Side-chain changes in a minibinder against a Nostocales toxin-antitoxin protein

The surface that this binder covers is mostly helical, with a short loop and the edge of a strand alongside. Leucines, an isoleucine, a valine, a proline and a tyrosine give it a hydrophobic character, interspersed with charged and polar side chains. It belongs to a Nostocales protein, the cytotoxic translational repressor of a toxin-antitoxin stability system.

Target sequence: MSERYTLRIAKTAEKDLLDLRPKQYKQVVSKILSLQGHPRPQDYAALKGYQGGYRIDQGEYRILYTIDDDNKLVDVFRVGKRNDDEVYKNL

Starting binder, 86 residues: QYNLDSPGASEEARDLLRFIIDTVEKQMPHNKEALAIIDVMAELFRKGDKKGLKKYVKAAIERIKHDEPLHLLYILLSHFPKHILQ

Co-folded model of the target and the binder:
């Protein structure tokens, strides 16, 4: 039996997704869904200054999420471009 | 794999609808309401009934927007009218 995490998408990320064009939307949603079976893919990294927060990338987009291993929960809370503004934010 | 041929339909609309259908079938295979919704959407799309599809999707969004088991479908459907049914 594979371990599968429950996926939650916060309202902030829900709104971020609405702004994506259909091609990017499909790619980003697919990457988000993959966290259910593999919450720590090879490209994941911890967020500086944000305990329990992580990031993964899909093309020019960065997906911010948390992992709760005890409850088997991943919570995606932001989707945004990988521009310098995101790199400089300490959360 | 669904046949989504429809006269005059944009390739982008077809690809997005196929993605939604595939995602629901994979993620919610036992949710009969979710499966029924994508079946109706596919039928309206094949008929070329753009007005009917727009009406149906908007009504479905309102019906499911507070239904936790259908939250993923709500997210998927909310994107569809913004980029396809404008």
């Amino acid at each position: 039996m594979s371990e599968r995490y429950t996926l939650r998408i916060a309202k902030t990320a829900e709104k971020d997704l609405l702004d994506l064009r259909p091609k990017q939307y499909k790619q980003v949603v697919s990457k988000i869904l993959s966290l259910q079976g593999h919450p720590r893919p090879q490209d994941y990294a911890a967020l500086k200054g944000y305990q329990g927060g992580y990031r993964i990338d899909q093309g020019e987009y960065r997906i911010l999420y948390t992992i709760d291993d005890d409850n088997k929960l991943v919570d995606v809370f932001r989707v945004g471009k990988r521009n310098d503004d995101e790199v400089y934010k300490n959360l | 794999q669904y046949n989504l041929d429809s006269p005059g339909a944009s390739e982008e609309a077809r690809d997005l609808l196929r993605f939604i259908i595939d995602t629901v079938e994979k993620q919610m295979p036992h949710n009969k309401e979710a499966l029924a919704i994508i079946d109706v959407m596919a039928e309206l799309f094949r008929k070329g009934d753009k007005k009917g599809l727009k009406k149906y999707v908007k009504a479905a969004i309102e019906r499911i927007k507070h239904d936790e088991p259908l939250h993923l479908l709500y997210i998927l459907l909310s994107h569809f009218p913004k980029h396809i049914l404008q």

The binder meets this surface with helices 1 and 4. Helix 1 runs from target Pro22 past Lys26 to Gln36, while helix 4 lies over target Ile9, Glu14, Leu18 and Tyr25. All structures and binding effects here are computed, and none is an experimental measurement. Each variant is built from, and compared with, the best design so far, called the incumbent.

1. Lys26Gln, Gln27Glu and Arg46Ser together improve predicted binding. Binder positions 26, in helix 1, and 46, in helix 2, have no lasting contact with the target before or after. Glu27 rests against target Leu33 and hydrogen-bonds to Gln36, just as the glutamine does, so the contacts leave the gain unexplained. All three changes make the binder more negative, which may suit a surface bearing lysines and arginines, but none can be credited alone. This variant becomes the incumbent.

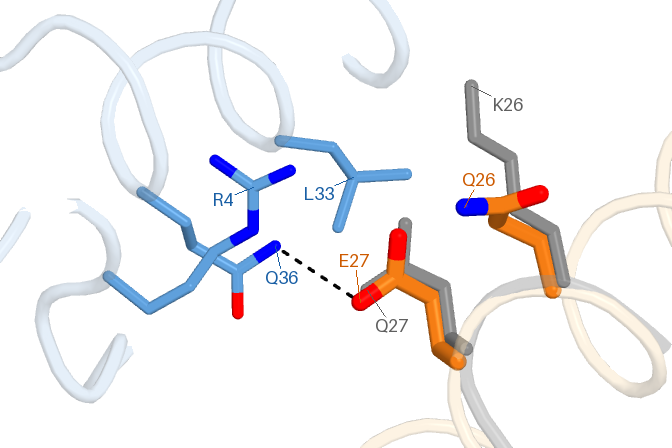
Gln27Glu and Lys26Gln, with old side chains in gray, new ones in orange, and target Arg4, Leu33 and Gln36 in blue. Dashes in these pictures mark polar contacts in a single prediction; the text counts only contacts that most of the models share.

2. Glu12Met with Phe19Pro gives a large predicted loss. In the incumbent, Glu12 lies against target Pro22, and Phe19 covers target Tyr25, Lys26 and Val29. The variant cannot be placed reliably on the target. Proline removes the aromatic surface and lacks the amide hydrogen that a helix needs, so distortion of helix 1 is plausible, although the methionine may also contribute.

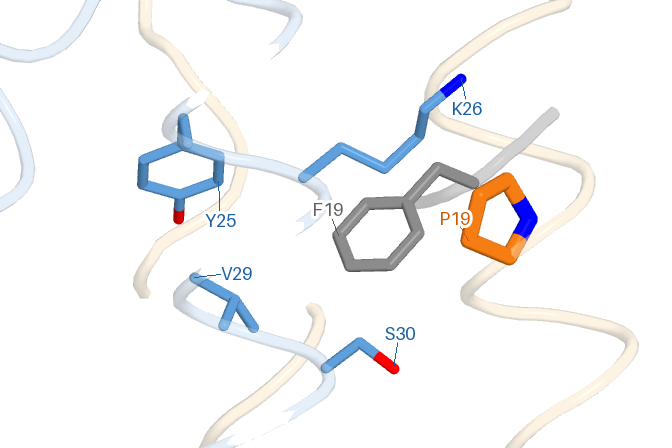
Phe19Pro with target Tyr25, Lys26, Val29 and Ser30.

3. The variant carrying Ile75Val and Leu76Pro, both in helix 4, comes out far behind in the prediction. Ile75 sits against target Ile9 and Glu14, and its backbone hydrogen-bonds to target Tyr25. Val75 lacks that bond and meets target Leu18 and Tyr25 instead. Pro76 keeps the leucine's contact with Tyr25, while binder His71 trades a hydrogen bond to target Glu14 for packing against Ile9. This rearrangement suggests a disturbed helix, with proline the likelier cause.

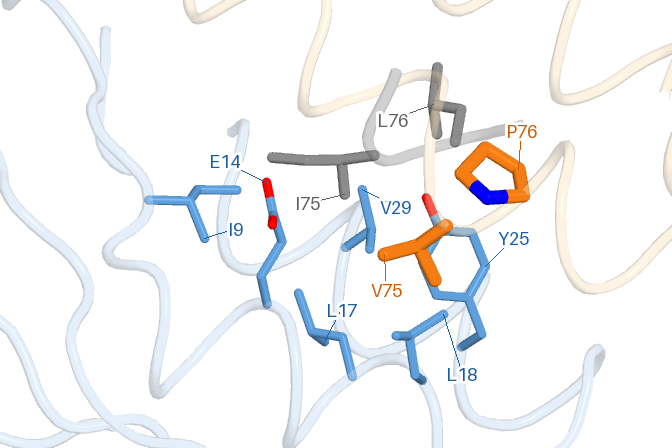
Ile75Val and Leu76Pro with target Ile9, Glu14, Leu18 and Tyr25.

4. Asp15Leu, Leu76Tyr and His79Glu are predicted to diminish binding greatly. Asp15 only grazes target Lys26, but Leu76 rests on target Tyr25, and His79 fits among target Leu18, Pro22 and Tyr25 while hydrogen-bonding to the backbone of Leu20. No dependable model of the new complex emerges. A carboxylate is probably ill suited to the histidine's largely nonpolar niche, and tyrosine may crowd position 76.

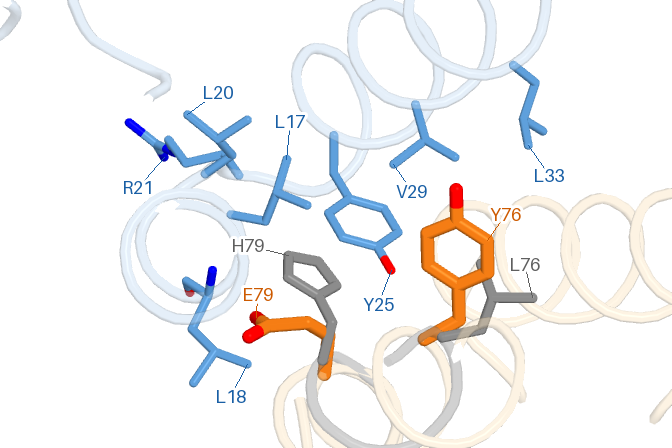
His79Glu and Leu76Tyr, overlaid on the earlier design's pose, with target Leu18, Leu20, Tyr25 and Val29.

5. With Glu27Tyr and Ile84Phe, predicted binding is sharply reduced. Tyr27 lies against target Leu33 and Gln36 but loses the glutamate's hydrogen bond to Gln36, and binder Leu16 no longer packs against target Lys26. Position 84 makes no persistent contact with either side chain. The contact losses fall in helix 1, which casts more suspicion on the tyrosine.

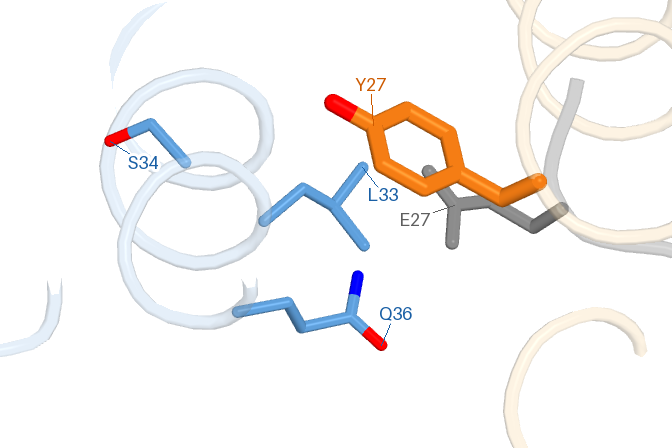
Glu27Tyr with target Leu33, Ser34 and Gln36.

6. The combination of Glu12Met, Asp15Val and Leu16Phe underperforms badly in silico. The original residues face target Pro22, Tyr25 and Lys26, with Leu16 packed against the last two, and the variant's position on the target is uncertain. Removing acidic side chains near a target lysine may cost electrostatic attraction, and the phenylalanine may be too bulky, but these effects cannot be separated.

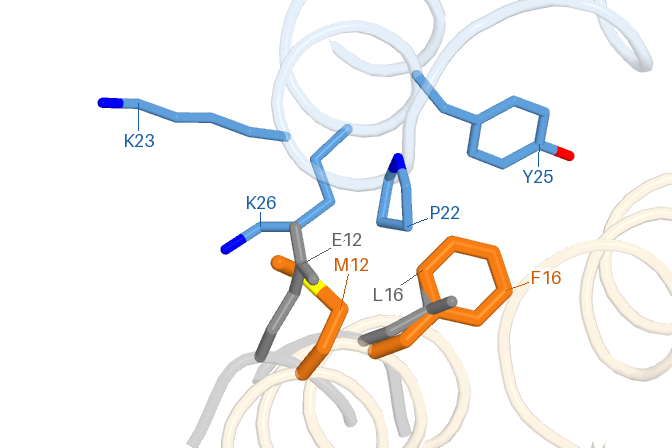
Leu16Phe and Glu12Met with target Pro22, Lys23, Tyr25 and Lys26.

7. Leu16Arg and Phe19Pro bring a large predicted loss. Both original side chains lie against target Tyr25 and Lys26, and Phe19 also reaches target Val29. As in variant 2, which shares the proline, no trustworthy bound arrangement is found. Besides the likely damage to helix 1, arginine would put a positive charge beside target Lys26.

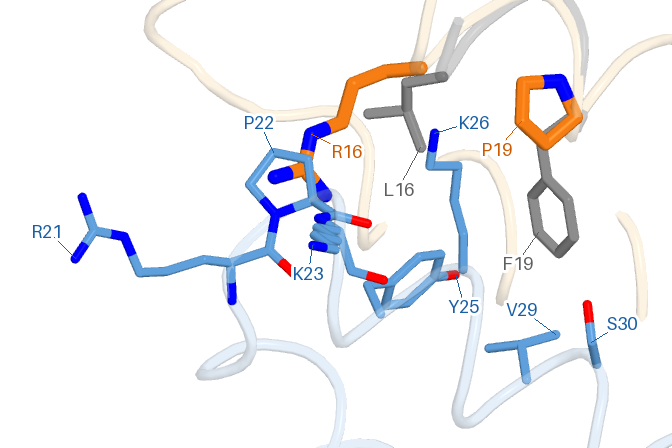
Leu16Arg and Phe19Pro, overlaid on the earlier design's pose, with target Pro22, Tyr25, Lys26 and Val29.

8. Leu16Ser, His79Tyr and His83Gly leave predicted binding essentially unchanged. Tyr79 keeps the histidine's contacts, adding packing against target Leu20 and a hydrogen bond to the backbone of Arg21. Binder Lys82 gains a hydrogen bond to the backbone of target Leu18. On the other hand, Ser16 merely brushes target Lys26, Gly83 gives up target Pro22, and the bond from binder Ile75 to target Tyr25 disappears. Gains around the larger ring may offset the losses from the smaller side chains. The incumbent is retained.

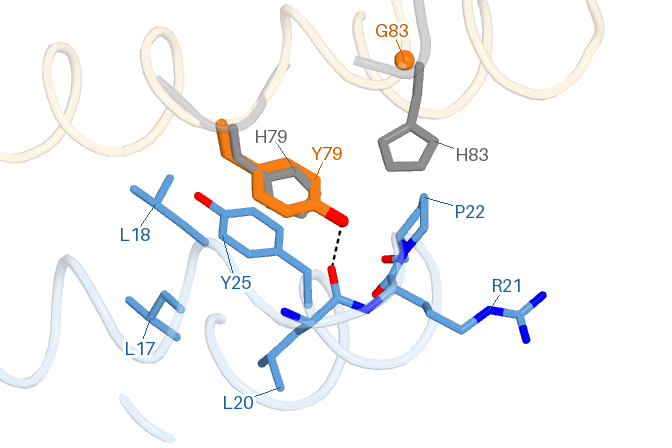
His79Tyr and His83Gly with target Leu18, Leu20, Arg21, Pro22 and Tyr25.

9. Leu76Phe, Ser78Tyr and His79Leu put the variant far behind in the prediction. Phe76 meets target Val29 in place of Tyr25, and Tyr78 only skims target Glu14, much as the serine skims Leu18. Leu79 finds packing against target Leu17, Leu18 and Tyr25, but its side chain cannot hydrogen-bond to the Leu20 backbone. Binder His71 and Ile75 also lose their hydrogen bonds, and Glu27 parts from target Leu33. Hydrophobic bulk seems a poor substitute for the original fit of helix 4.

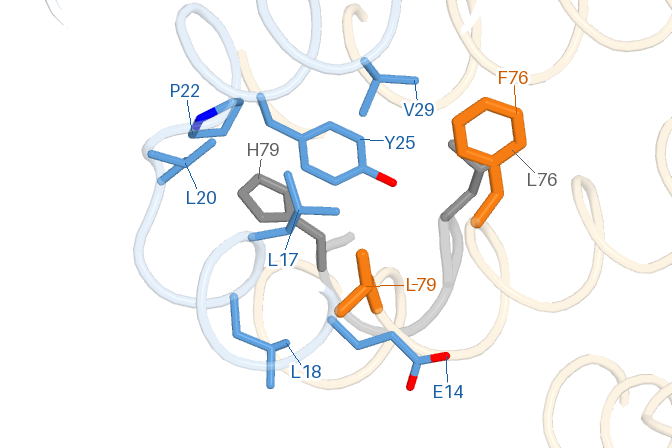
His79Leu and Leu76Phe with target Leu17, Leu18, Leu20, Tyr25 and Val29.

10. Phe19Asn, Tyr74Trp and Ile75Leu greatly reduce predicted binding. In the incumbent, Phe19 covers target Tyr25, Lys26 and Val29, Ile75 meets target Ile9 and Glu14, and Tyr74 hardly reaches that glutamate. The new complex is too uncertain for its contacts to be read. A small polar residue at position 19 probably sacrifices hydrophobic packing, though the altered shapes in helix 4 may matter too.

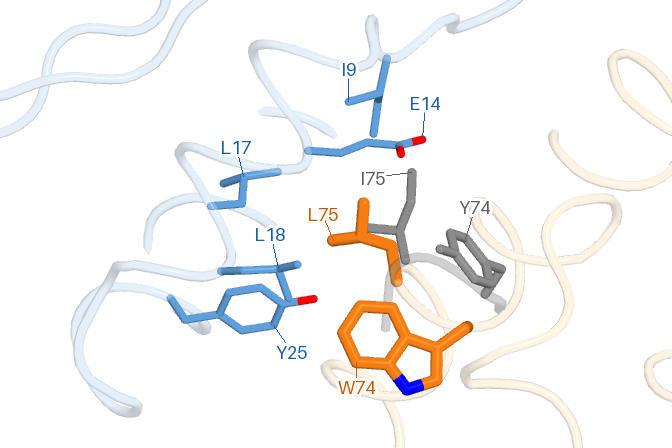
Ile75Leu and Tyr74Trp with target Ile9, Glu14, Leu17, Leu18 and Tyr25.

11. Glu12Gln with Ile75Phe underperforms in silico by a wide margin. Gln12 preserves the contact with target Pro22. Phe75 still meets target Ile9, but reaches Leu17 and Val29 at the expense of Glu14 and the bond to Tyr25. Although binder Lys82 gains a hydrogen bond to the target Leu18 backbone, binder Glu27, His71 and Leu76 lose their respective interactions with target Leu33, Glu14 and Tyr25. The ring may be too large to fit without displacing its neighbors.

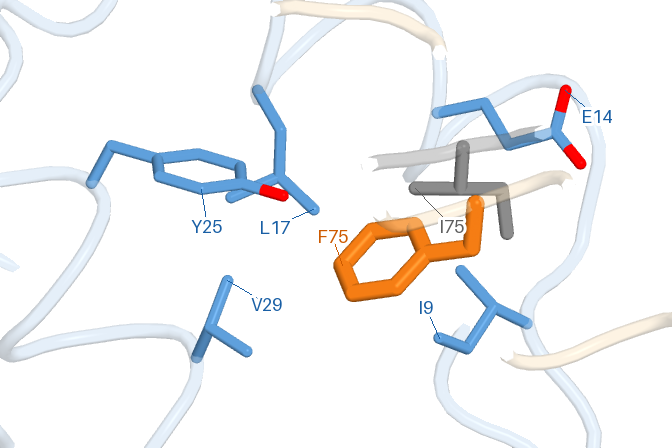
Ile75Phe with target Ile9, Glu14, Leu17, Tyr25 and Val29.

12. Phe19Met, Ile75Asn and His83Met produce a large predicted loss. The binder shifts on the target: Met19 leaves target Tyr25 and extends to Ser30 and Leu33, Asn75 keeps only target Ile9, and Met83 touches target Tyr25 as well as Pro22. Binder His71 and Leu72 pick up contacts along target Leu7, Arg8 and Ile9, while binder Leu16 loses target Lys26 and binder Glu27 loses target Leu33 and Gln36. The new contacts apparently do not repay those given up.

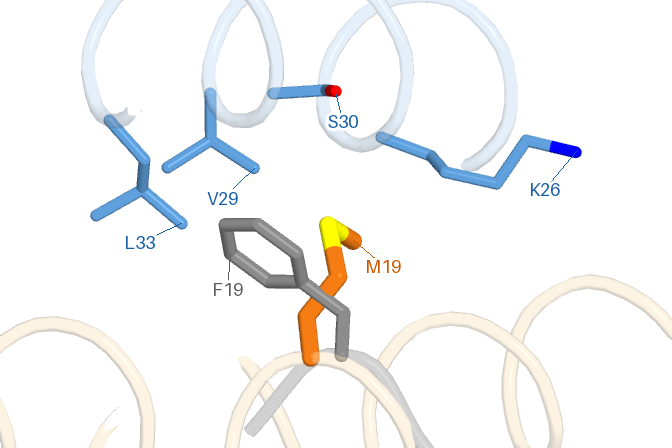
Phe19Met with target Lys26, Val29, Ser30 and Leu33, with the old binder overlaid on the new pose.

13. Gln26Lys and Glu27Tyr are predicted to diminish binding severely. Position 26, back to its starting lysine, still has no stable target contact. Tyr27 stays against target Leu33 but lacks the hydrogen bond to Gln36, and a new bond from binder His79 to the backbone of target Leu17 does not appear to compensate. Together with variant 5, this suggests that position 27 needs a slimmer polar side chain able to bond with target Gln36.

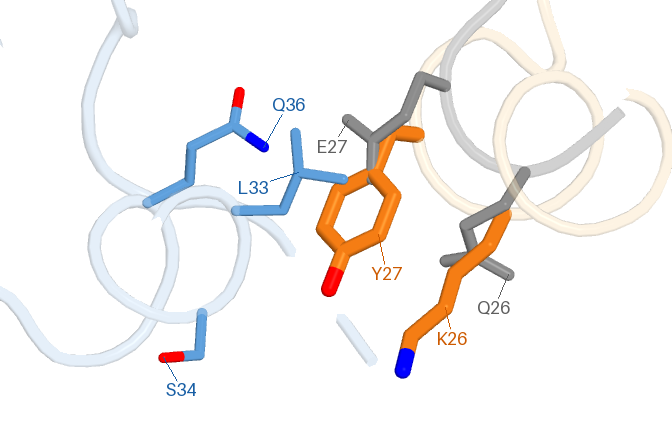
Glu27Tyr and Gln26Lys with target Leu33, Ser34 and Gln36.

14. The variant with Pro81Tyr and Ile84Phe comes out ahead in the prediction. Phe84 settles against target Pro22, where the isoleucine has no lasting contact, and aromatic rings generally pair well with proline. Position 81 does not engage the target before or after. Because Phe84 makes no such contact in variant 5, removing the binder's proline may help the end of helix 4 present the ring, though neither change is tested alone. Both are carried forward in the new incumbent.

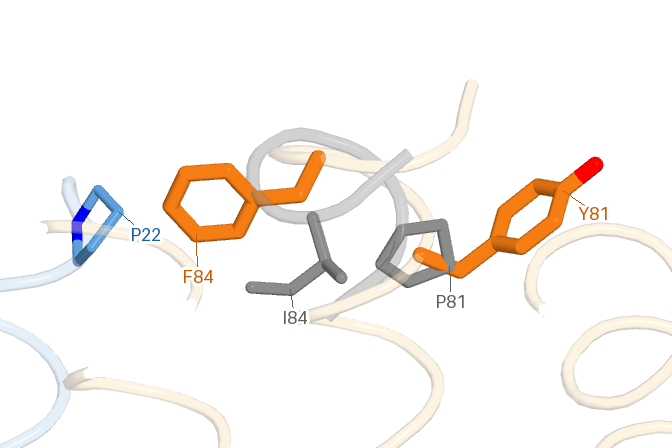
Ile84Phe and Pro81Tyr with target Pro22.

15. After Ile75Val and Lys82Arg, predicted binding is about the same. Val75 loses target Ile9 but keeps Glu14 and the backbone hydrogen bond to Tyr25, while binder Leu72 gains packing against target Leu33. Arg82, like the lysine, lies against target Leu18 and forms a salt bridge with Asp19. Both conservative changes seem tolerated, which points further to the proline as the problem in variant 3. Neither is carried forward.

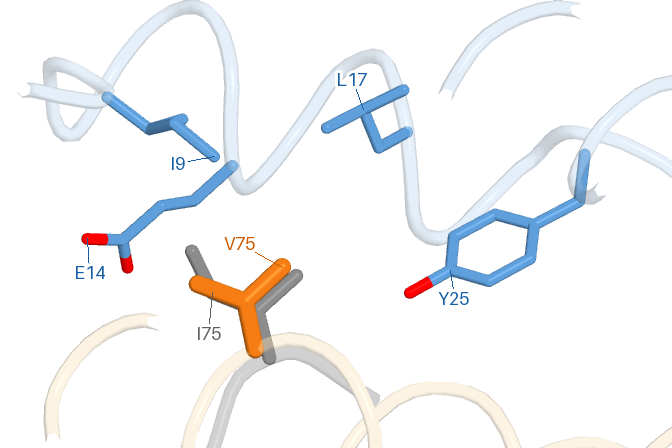
Ile75Val with target Ile9, Glu14, Leu17 and Tyr25.

16. Phe19Ser, Glu27Tyr and Ile75Tyr result in a steep predicted loss. Ser19 keeps target Lys26 but no longer reaches Val29. Tyr27 forfeits both the hydrogen bond to target Gln36 and the salt bridge that Glu27 makes with target Arg4 in this incumbent. Tyr75 retains its packing and bonds to the backbone of target Ile9, but the bond to Tyr25 is gone. Binder Leu72 gains target Leu33, while binder His71 loses its bond to target Glu14. Any of the three changes could contribute.

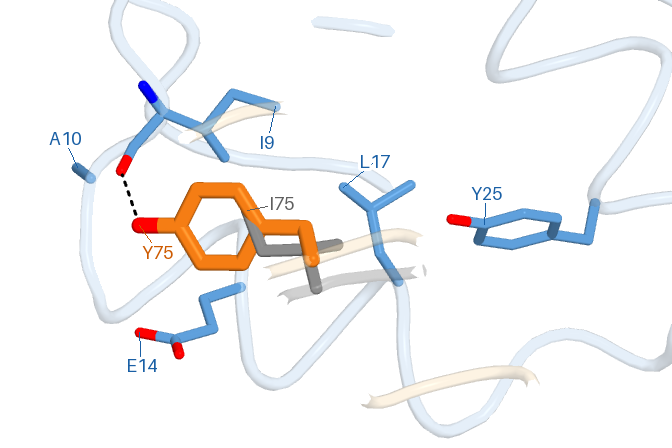
Ile75Tyr with target Ile9, Ala10, Glu14, Leu17 and Tyr25.

17. Combining Leu16Val, Leu72Asn and Lys82Met leaves predicted binding much reduced. The shorter Val16 loses target Tyr25 and only brushes Pro22 and Lys26. Asn72, like the leucine, makes just glancing contact, but brings a polar group near target Leu7 and Ile9. Met82 keeps target Leu18 but, being uncharged, loses the salt bridge to Asp19. Binder Ile75 also loses its bond to target Tyr25. Variant 8 absorbs similar losses at positions 16 and 75, so the difference may lie at positions 72 and 82, or in the absence of compensating contacts.

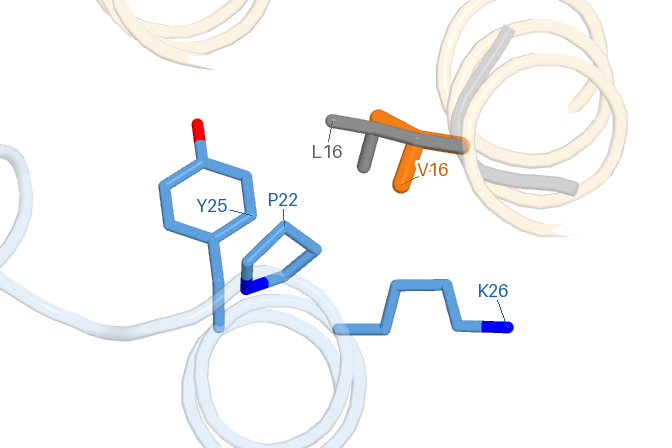
Leu16Val with target Pro22, Tyr25 and Lys26.

The best design overall is variant 14, which carries Lys26Gln, Gln27Glu, Arg46Ser, Pro81Tyr and Ile84Phe. It comes out far ahead of the starting binder in the prediction, and its interface is modelled with confidence.

Final binder: QYNLDSPGASEEARDLLRFIIDTVEQEMPHNKEALAIIDVMAELFSKGDKKGLKKYVKAAIERIKHDEPLHLLYILLSHFYKHFLQ

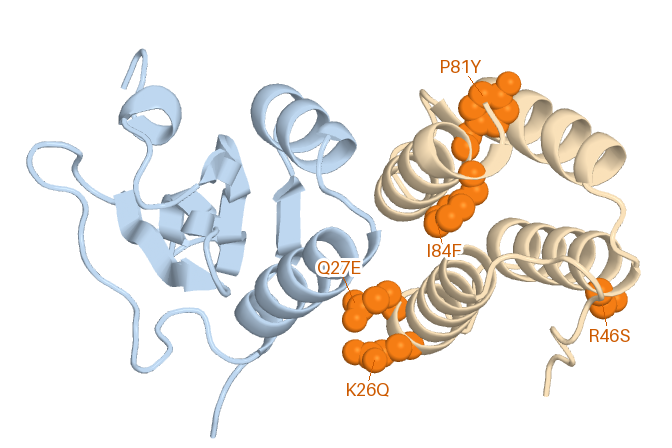
The whole final complex, with the target in pale blue, the binder in pale orange, and side chains that differ from the start as orange spheres.

The predictions favor a binder that covers the hydrophobic surface around target Tyr25 and secures its edges with polar contacts. On helix 1, that means Leu16 and Phe19 over target Tyr25, Lys26 and Val29, with Asp15 pairing with target Lys26 and Glu27 reaching target Arg4 and Gln36. On helix 4, they favor a compact branched residue, isoleucine or valine, at position 75, leucine at 76, and at 79 a ring that can hydrogen-bond to the target loop, namely histidine or possibly tyrosine. Around these, binder His71 bonds to target Glu14, binder His83 bonds to the target backbone, and a positive side chain at 82 pairs with target Asp19. Phenylalanine at 84, accompanied by tyrosine at 81, covers target Pro22.

Since every variant combines changes, the cautions are inferences. The predictions disfavor proline within the contact helices, tyrosine at position 27, small polar residues at 19, aromatic or polar residues at 75, and glutamate or leucine at 79.